The target was a putative pterin-4-alpha-carbinolamine dehydratase.

Target sequence: MENDRVLLGFGEIDAQIADTAFRRDGSRLVAEYETGDFSGAVRLLDRVAEAAEEFNHHPDVRLAWGRIVFELRSHDVGGVTARDIRLAHRIERLAAG

Starting nanobody, numbered sequentially along the chain: QVQLVESGGGLVQPGGSLRLSCAASGFTLSSYAMIWVRQAPGKGPEWIAYIYRDGTTYRDDSTKGRFTISRDNAKNTLYLQMTSLKPEDTALYYCARRDVKTARNDYRGPGTQVTVSS

Co-folded model of the target and the binder:
């Protein structure tokens, strides 16, 4: 079983997010998704919220007209862990549809 | 010239199976993440299955494991194997190439219609 509270190294993070829109920004992961309009951003957020509750791990979110920004980090350890990586990939897949 | 062309759709009875194909040209399939998406009349697009460049696959839980994405790199072709089809699976199915840098589906095919009806 993996330890979900272990801080990941920057190289490991970069390798694990390469197939997503997320990029490392210091101690967090950030991605922006275009959604066409505000309603589209809200719909994507609703789907991400379901996943966040399922994972018990939640993003910081900024909504803008036609786009949404997700920011991920594990506050308990002050950086990026496997929890952030798993949610990043789930968000990538939800945003692809 | 990048092109994606889907095939294999049609009319099928509930409980049936179909295998959709997505022939890719103008790029190497395994160099990109690829997805299958469906769109039913009056609904927004819904991702179904996702394959990463390294071959790792994911599928949306809403299909309850009935749909499987795969690819044949030698034929440069993506597949979607569908089983236990239900009327709610009726939709236009298309493949798309994921551009992760822009967070967009930069190319898609015209789609193939799947209709599940008695």
């Amino acid at each position: 079983m993996e330890n979900d509270r272990v801080l990941l190294g920057f190289g490991e993070i970069d390798a694990q997010i390469a197939d997503t829109a997320f990029r490392r920004d210091g101690s967090r992961l950030v991605a922006e998704y275009e959604t066409g309009d505000f309603s589209g951003a809200v719909r994507l957020l609703d789907r991400v919220a379901e996943a966040a509750e399922e994972f018990n791990h939640h993003p910081d979110v900024r909504l803008a007209w036609g786009r949404i920004v997700f920011e991920l980090r594990s506050h308990d350890v002050g950086g990026v862990t496997a929890r952030d990586i798993r949610l990043a990939h789930r968000i990538e897949r939800l945003a692809a549809g | 010239q990048v092109q994606l062309v889907e095939s294999g759709g049609g009319l099928v009875q509930p409980g049936g199976s179909l295998r959709l194909s997505c022939a890719a040209s103008g790029f190497t399939l395994s160099s990109y993440a690829m997805i299958w998406v469906r769109q039913a009349p009056g609904k927004g697009p819904e991702w179904i299955a996702y394959i990463y460049r390294d071959g790792t696959t994911y599928r949306d839980d809403s299909t309850k494991g009935r749909f499987t994405i795969s690819r044949d790199n030698a034929k440069n072709t993506l597949y979607l194997q569908m089983t236990s089809l239900k009327p709610e699976d009726t939709a236009l199915y298309y493949c798309a190439r994921r551009d992760v840098k822009t967070a967009r589906n930069d190319y898609r095919g015209p789609g193939t219609q799947v209709t599940v009806s008695s």

All structures and binding outcomes here were computed rather than measured.

The first mutant was Tyr52→Glu, in the binder's CDR2. The tyrosine lay against the target's Asp19 and His89 and hydrogen-bonded to His89 and Arg93. The variant was predicted to engage the target less strongly than the starting design did, and it could not be placed reliably. Glutamate probably gave up the ring's packing while bringing a negative charge close to Asp19.

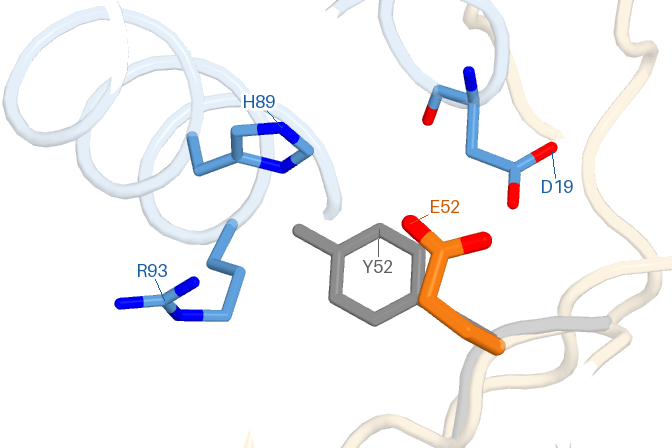
Tyr52→Glu overlaid on the earlier pose, with the old side chain gray, the new one orange, and target residues Asp19, His89 and Arg93 blue. Dashes in these pictures mark polar contacts in a single prediction; the text follows the consensus of the predictions, so the two can differ.

Asn105→Trp replaced a CDR3 residue that hydrogen-bonded to the backbone of the target's Ala96. Against the target, this variant performed worse in the predictions than the running best. No dependable binding mode emerged, perhaps because a bulky indole could not reproduce the small amide's bond.

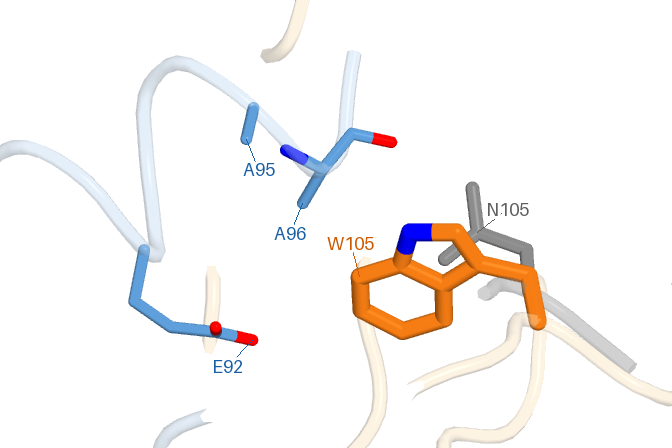
Asn105→Trp overlaid on the earlier pose, beside target residues Glu92, Ala95 and Ala96.

Tyr58→Ala removed a CDR2 ring that rested on the target's Arg93. Next to the running best, the variant was predicted to bind about equally well, and it was not kept. Alanine still touched Arg93, and the binder's Arg53 gained a backbone hydrogen bond to the target's Asp19. The ring seemed dispensable.

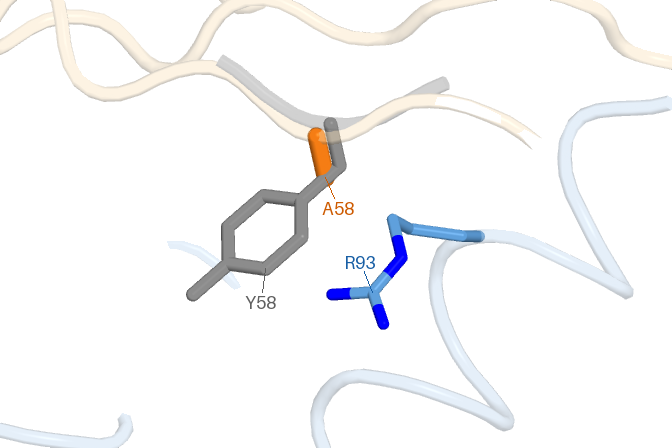
Tyr58→Ala beside the target's Arg93.

Tyr58→Glu put an acid at that same contact with the target's Arg93. The change was roughly neutral for predicted binding and was also left behind. Glutamate leaned on Arg93 without forming a salt bridge, which may be why the opposite charges brought no gain.

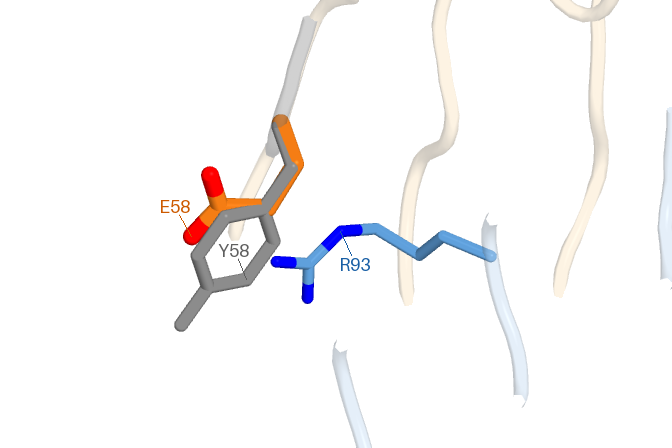
Tyr58→Glu beside the target's Arg93.

Arg53→Tyr/Tyr58→Leu/Arg98→His spanned CDR2 and CDR3. The binder's Arg53 had formed a salt bridge with the target's Asp19, Tyr58 had touched its Arg93, and Arg98 had paired with its Glu92 while contacting Ala96. With these changes, the predictions suggested, the binder might well bind less avidly. It found no convincing placement. Losing the salt bridges was a plausible cause, though no change was tested alone.

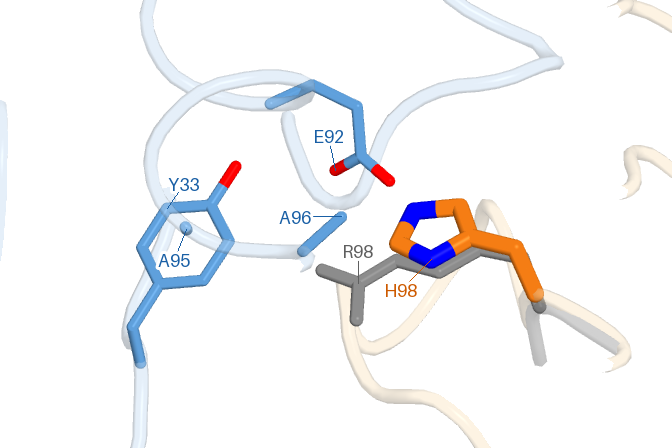
Arg98→His overlaid on the earlier pose, among target residues Tyr33, Glu92, Ala95 and Ala96.

Asn105→Pro returned to the residue that bonded to the backbone of the target's Ala96. With proline, the binder was expected to bind less tightly, and its position on the target became uncertain. Proline cannot donate a hydrogen bond and restricts the loop, so, like tryptophan, it probably could not do asparagine's job.

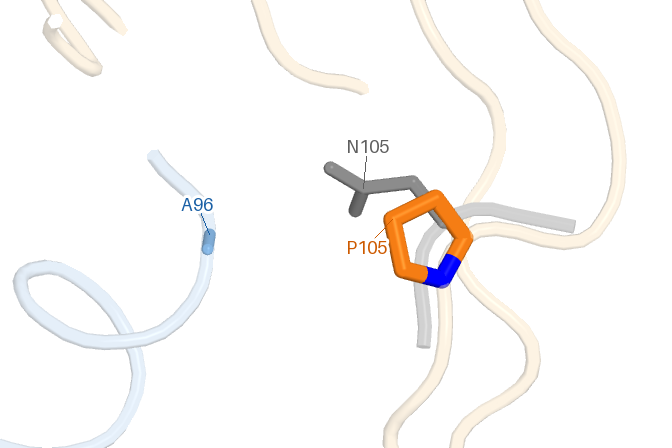
Asn105→Pro overlaid on the earlier pose, beside the target's Ala96.

Ile35→Pro/Tyr52→Trp/Val100→Ile altered all three CDRs. Ile35 had touched the target's Ala96, Tyr52 its Asp19, His89 and Arg93, and Val100 its Asp19 and Thr20. The variant was predicted to engage the target less strongly than the running best did. No trustworthy complex resulted. Proline may have distorted the backbone, or tryptophan crowded its site, but the effects could not be separated.

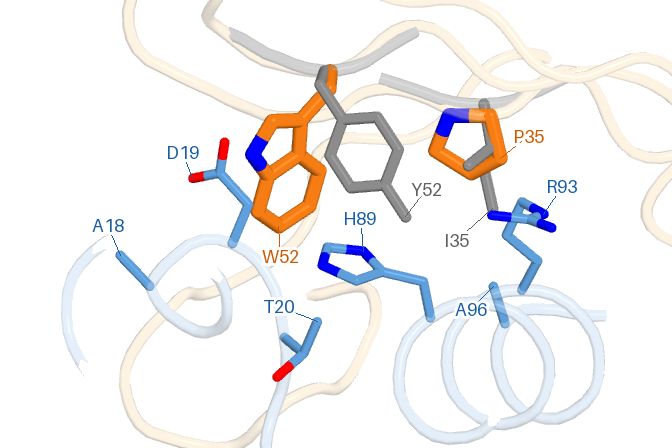
Tyr52→Trp and Ile35→Pro overlaid on the earlier pose, with target residues including Asp19, His89, Arg93 and Ala96.

Asp54→Ser/Thr102→Arg/Ala103→Gly came next. Asp54 in CDR2 and Thr102 in CDR3 had no lasting contact with the target, while Ala103 sat against its Tyr33. Against the target, this variant was predicted to perform better than the running best, and it took over that role.

Ser54 hydrogen-bonded to the target's Asp19, and Arg102 just grazed its Glu32 and Glu34. Gly103 made a backbone-to-backbone hydrogen bond with Glu34, against which the binder's Arg104 now also packed. In exchange, the binder lost Tyr52's hydrogen bond to the target's Arg93, along with Arg53's salt bridge and Val100's packing at the target's Asp19. Glycine may have let the loop lie closer to the target's strand, and the more positive charge may have suited these acidic patches, but the gain belonged to the set.

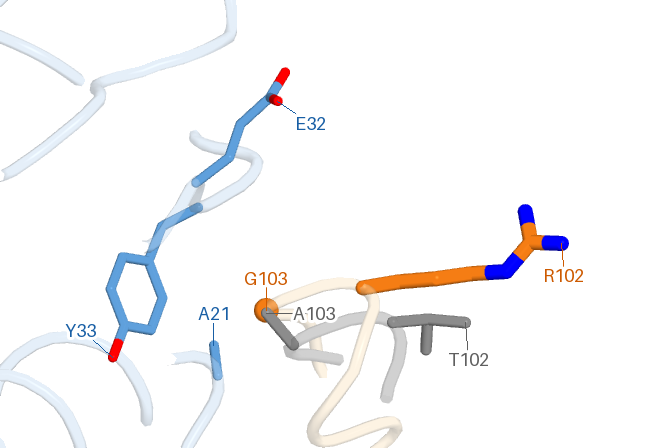
Ala103→Gly and Thr102→Arg near target residues Ala21, Glu32 and Tyr33.

Tyr50→Asp, made on this new background, changed a CDR2 residue that hydrogen-bonded to the target's Glu92 and lay across Glu92, Arg93 and Ala96 on one helix. Next to the running best, the variant was predicted to bind far worse. It had no reliable pose. Aspartate was probably too short to cover the helix and may have been repelled by Glu92.

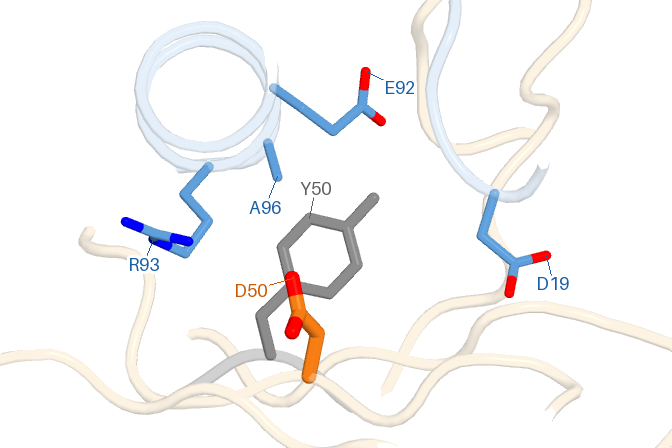
Tyr50→Asp with target residues Asp19, Glu92, Arg93 and Ala96.

Tyr52→Phe removed only the hydroxyl from a side chain that touched the target's Asp19 and His89 and hydrogen-bonded to the latter. The change hurt predicted binding badly, leaving no well-defined complex. Since the ring remained, the hydroxyl's hydrogen bonding was the likely missing ingredient.

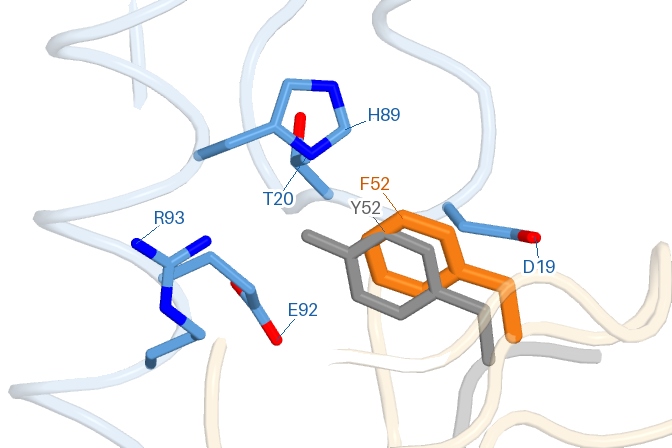
Tyr52→Phe with target residues including Asp19, His89 and Arg93.

Tyr50→Leu revisited the tyrosine spanning the target's Glu92, Arg93 and Ala96. With leucine, the modelling suggested, the binder might well bind far less avidly. Its placement was unresolved. Leucine is uncharged, so repulsion could not explain both results at this position; more likely, the site needed tyrosine's ring, its hydroxyl or both.

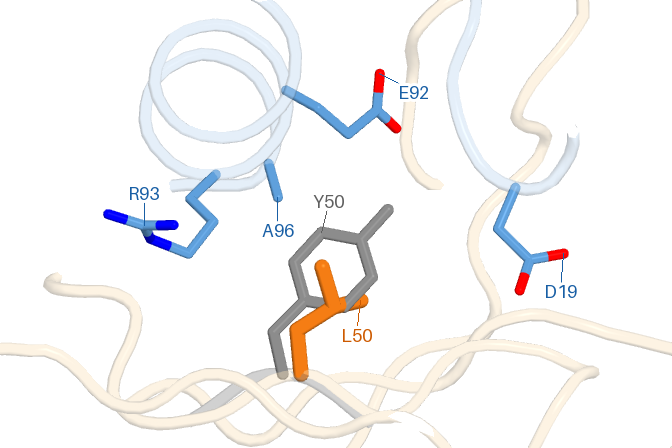
Tyr50→Leu with target residues Asp19, Glu92, Arg93 and Ala96.

Arg102→Leu/Gly103→Met/Arg104→Val made a stretch of CDR3 hydrophobic. Arg102 had brushed the target's Glu32 and Glu34, Gly103 had bonded to Glu34's backbone, and Arg104 had packed and formed a salt bridge with that same glutamate. With these changes, the binder was expected to bind far less tightly. No credible arrangement appeared. Greasy side chains presumably suited this acidic strand poorly, though no single change could be blamed.

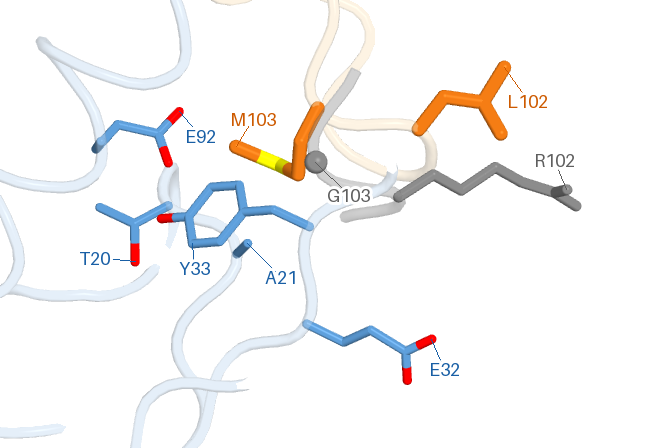
Gly103→Met and Arg102→Leu near target residues including Ala21, Glu32 and Tyr33.

Gly103→Ser added a small side chain at the backbone bond to the target's Glu34. The variant was predicted to engage the target less strongly than the running best did. Serine rested on the target's Tyr33, as alanine once had, and the backbone bond vanished. Arg104's packing on Glu34 went too, as did the hydrogen bonds from Ser54 and Asn105 to the target. The binder's Arg53 regained its salt bridge with the target's Asp19, packed against it and bonded to the backbone of neighboring Ala18, apparently without making up the loss. Even a small side chain seemed to shift the loop.

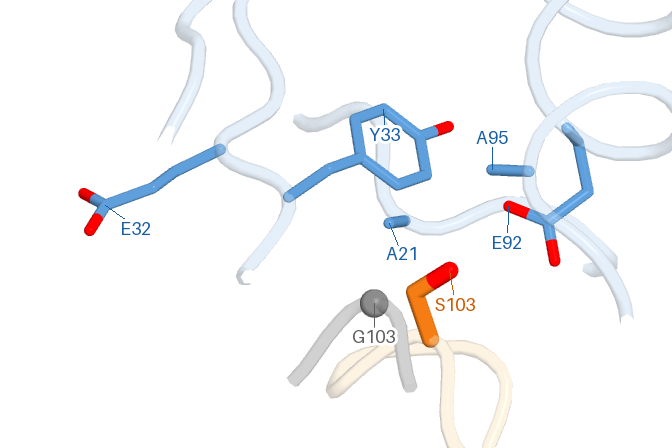
Gly103→Ser near target residues including Ala21, Glu32 and Tyr33.

Tyr58→Phe took the hydroxyl off the ring lying on the target's Arg93. Against the target, the variant performed better in the predictions than the running best, and the change was carried forward. Phenylalanine touched Arg93 as tyrosine had, so the contacts did not explain the gain.

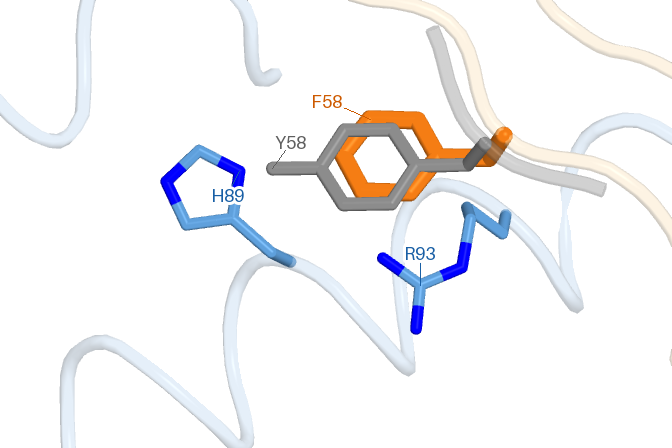
Tyr58→Phe beside target residues His89 and Arg93.

Ile35→Thr put a smaller, polar residue where CDR1 met the target's Ala96. Next to the running best, the variant was predicted to bind far better, and it became the new running best. Threonine kept the Ala96 contact, while the binder's framework made new ones: Val37 and Pro45 with the target's Gly97, and Trp47 with its Leu94. Ser54 lost its hydrogen bond to the target's Asp19. The smaller side chain may have let the end of the target's helix settle closer to the framework.

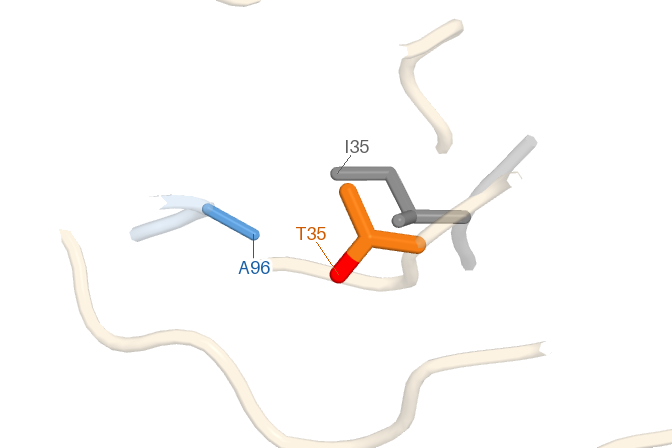
Ile35→Thr beside the target's Ala96.

Gly103→Trp placed the largest side chain on the residue whose backbone paired with the target's Glu34. The change severely hurt predicted binding, and no clear pose remained. As with serine, the likely reason was that a side chain interfered with the loop's close approach to the strand.

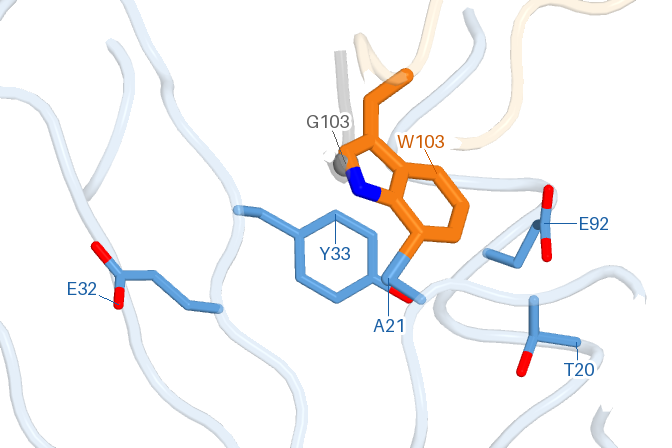
Gly103→Trp near target residues including Thr20, Ala21, Glu32 and Tyr33.

Tyr50→Leu/Tyr52→Asp/Arg98→Tyr changed three residues facing the target's helix. Tyr50 had hydrogen-bonded to its Glu92 and covered Arg93 and Ala96, while Arg98 had formed a salt bridge with Glu92 and touched Ala96. Tyr52 had lain against the target's Asp19 and, by this stage, again bonded to both His89 and Arg93. With these changes, the binder was predicted to bind far less avidly. It could not be placed with any certainty. Tyr50→Leu alone had been very damaging earlier, and the other changes probably removed further polar contacts.

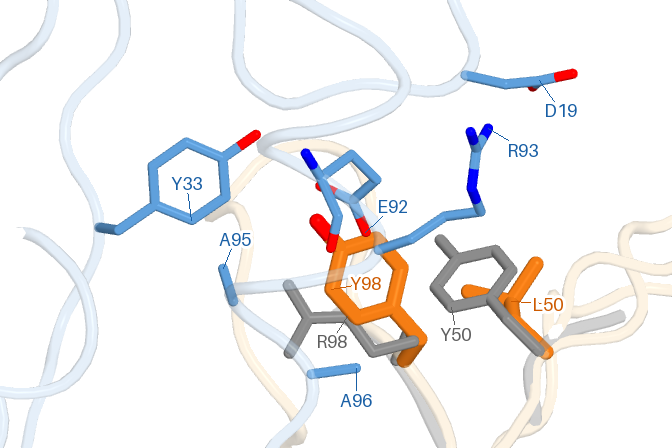
Arg98→Tyr and Tyr50→Leu overlaid on the earlier pose, with target residues including Glu92, Arg93 and Ala96.

The best design overall carried Ile35→Thr/Asp54→Ser/Tyr58→Phe/Thr102→Arg/Ala103→Gly. It had a confidently modelled interface and was predicted to bind far better than the starting nanobody.

Final sequence: QVQLVESGGGLVQPGGSLRLSCAASGFTLSSYAMTWVRQAPGKGPEWIAYIYRSGTTFRDDSTKGRFTISRDNAKNTLYLQMTSLKPEDTALYYCARRDVKRGRNDYRGPGTQVTVSS

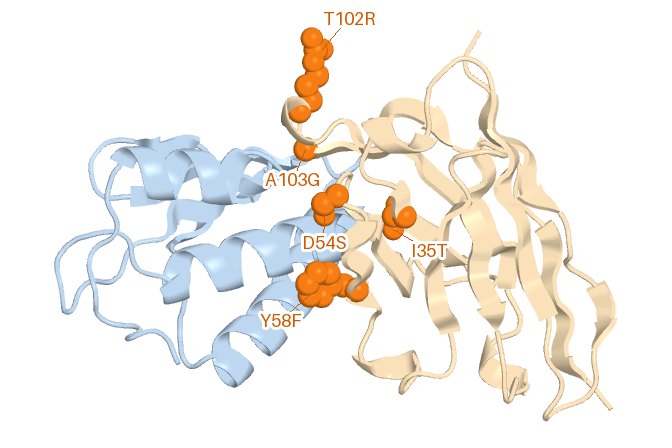
The final complex, with the target pale blue, the binder pale orange and the side chains that differ from the start as orange spheres.

The predictions favored a binder that gripped the target's helix from His89 to Ala96 with tyrosines at positions 50 and 52, where even phenylalanine was no substitute at 52. They also favored Asn105, bonded to the backbone of the target's Ala96. The binder's Arg53, Arg98 and Arg104 paired with the target's Asp19, Glu92 and Glu34, respectively, although these arginines were only ever replaced alongside other residues.

Elsewhere on the binder, the predictions favored less bulk: threonine at 35, with the framework meeting the end of the helix, and glycine at 103, with CDR3 bonding to the target's strand. Position 58 tolerated alanine and glutamate but did best with phenylalanine. The changes to avoid were acids in place of Tyr50 or Tyr52, leucine at 50, tryptophan or proline at 105, a side chain at 103, and a hydrophobic run from 102 to 104.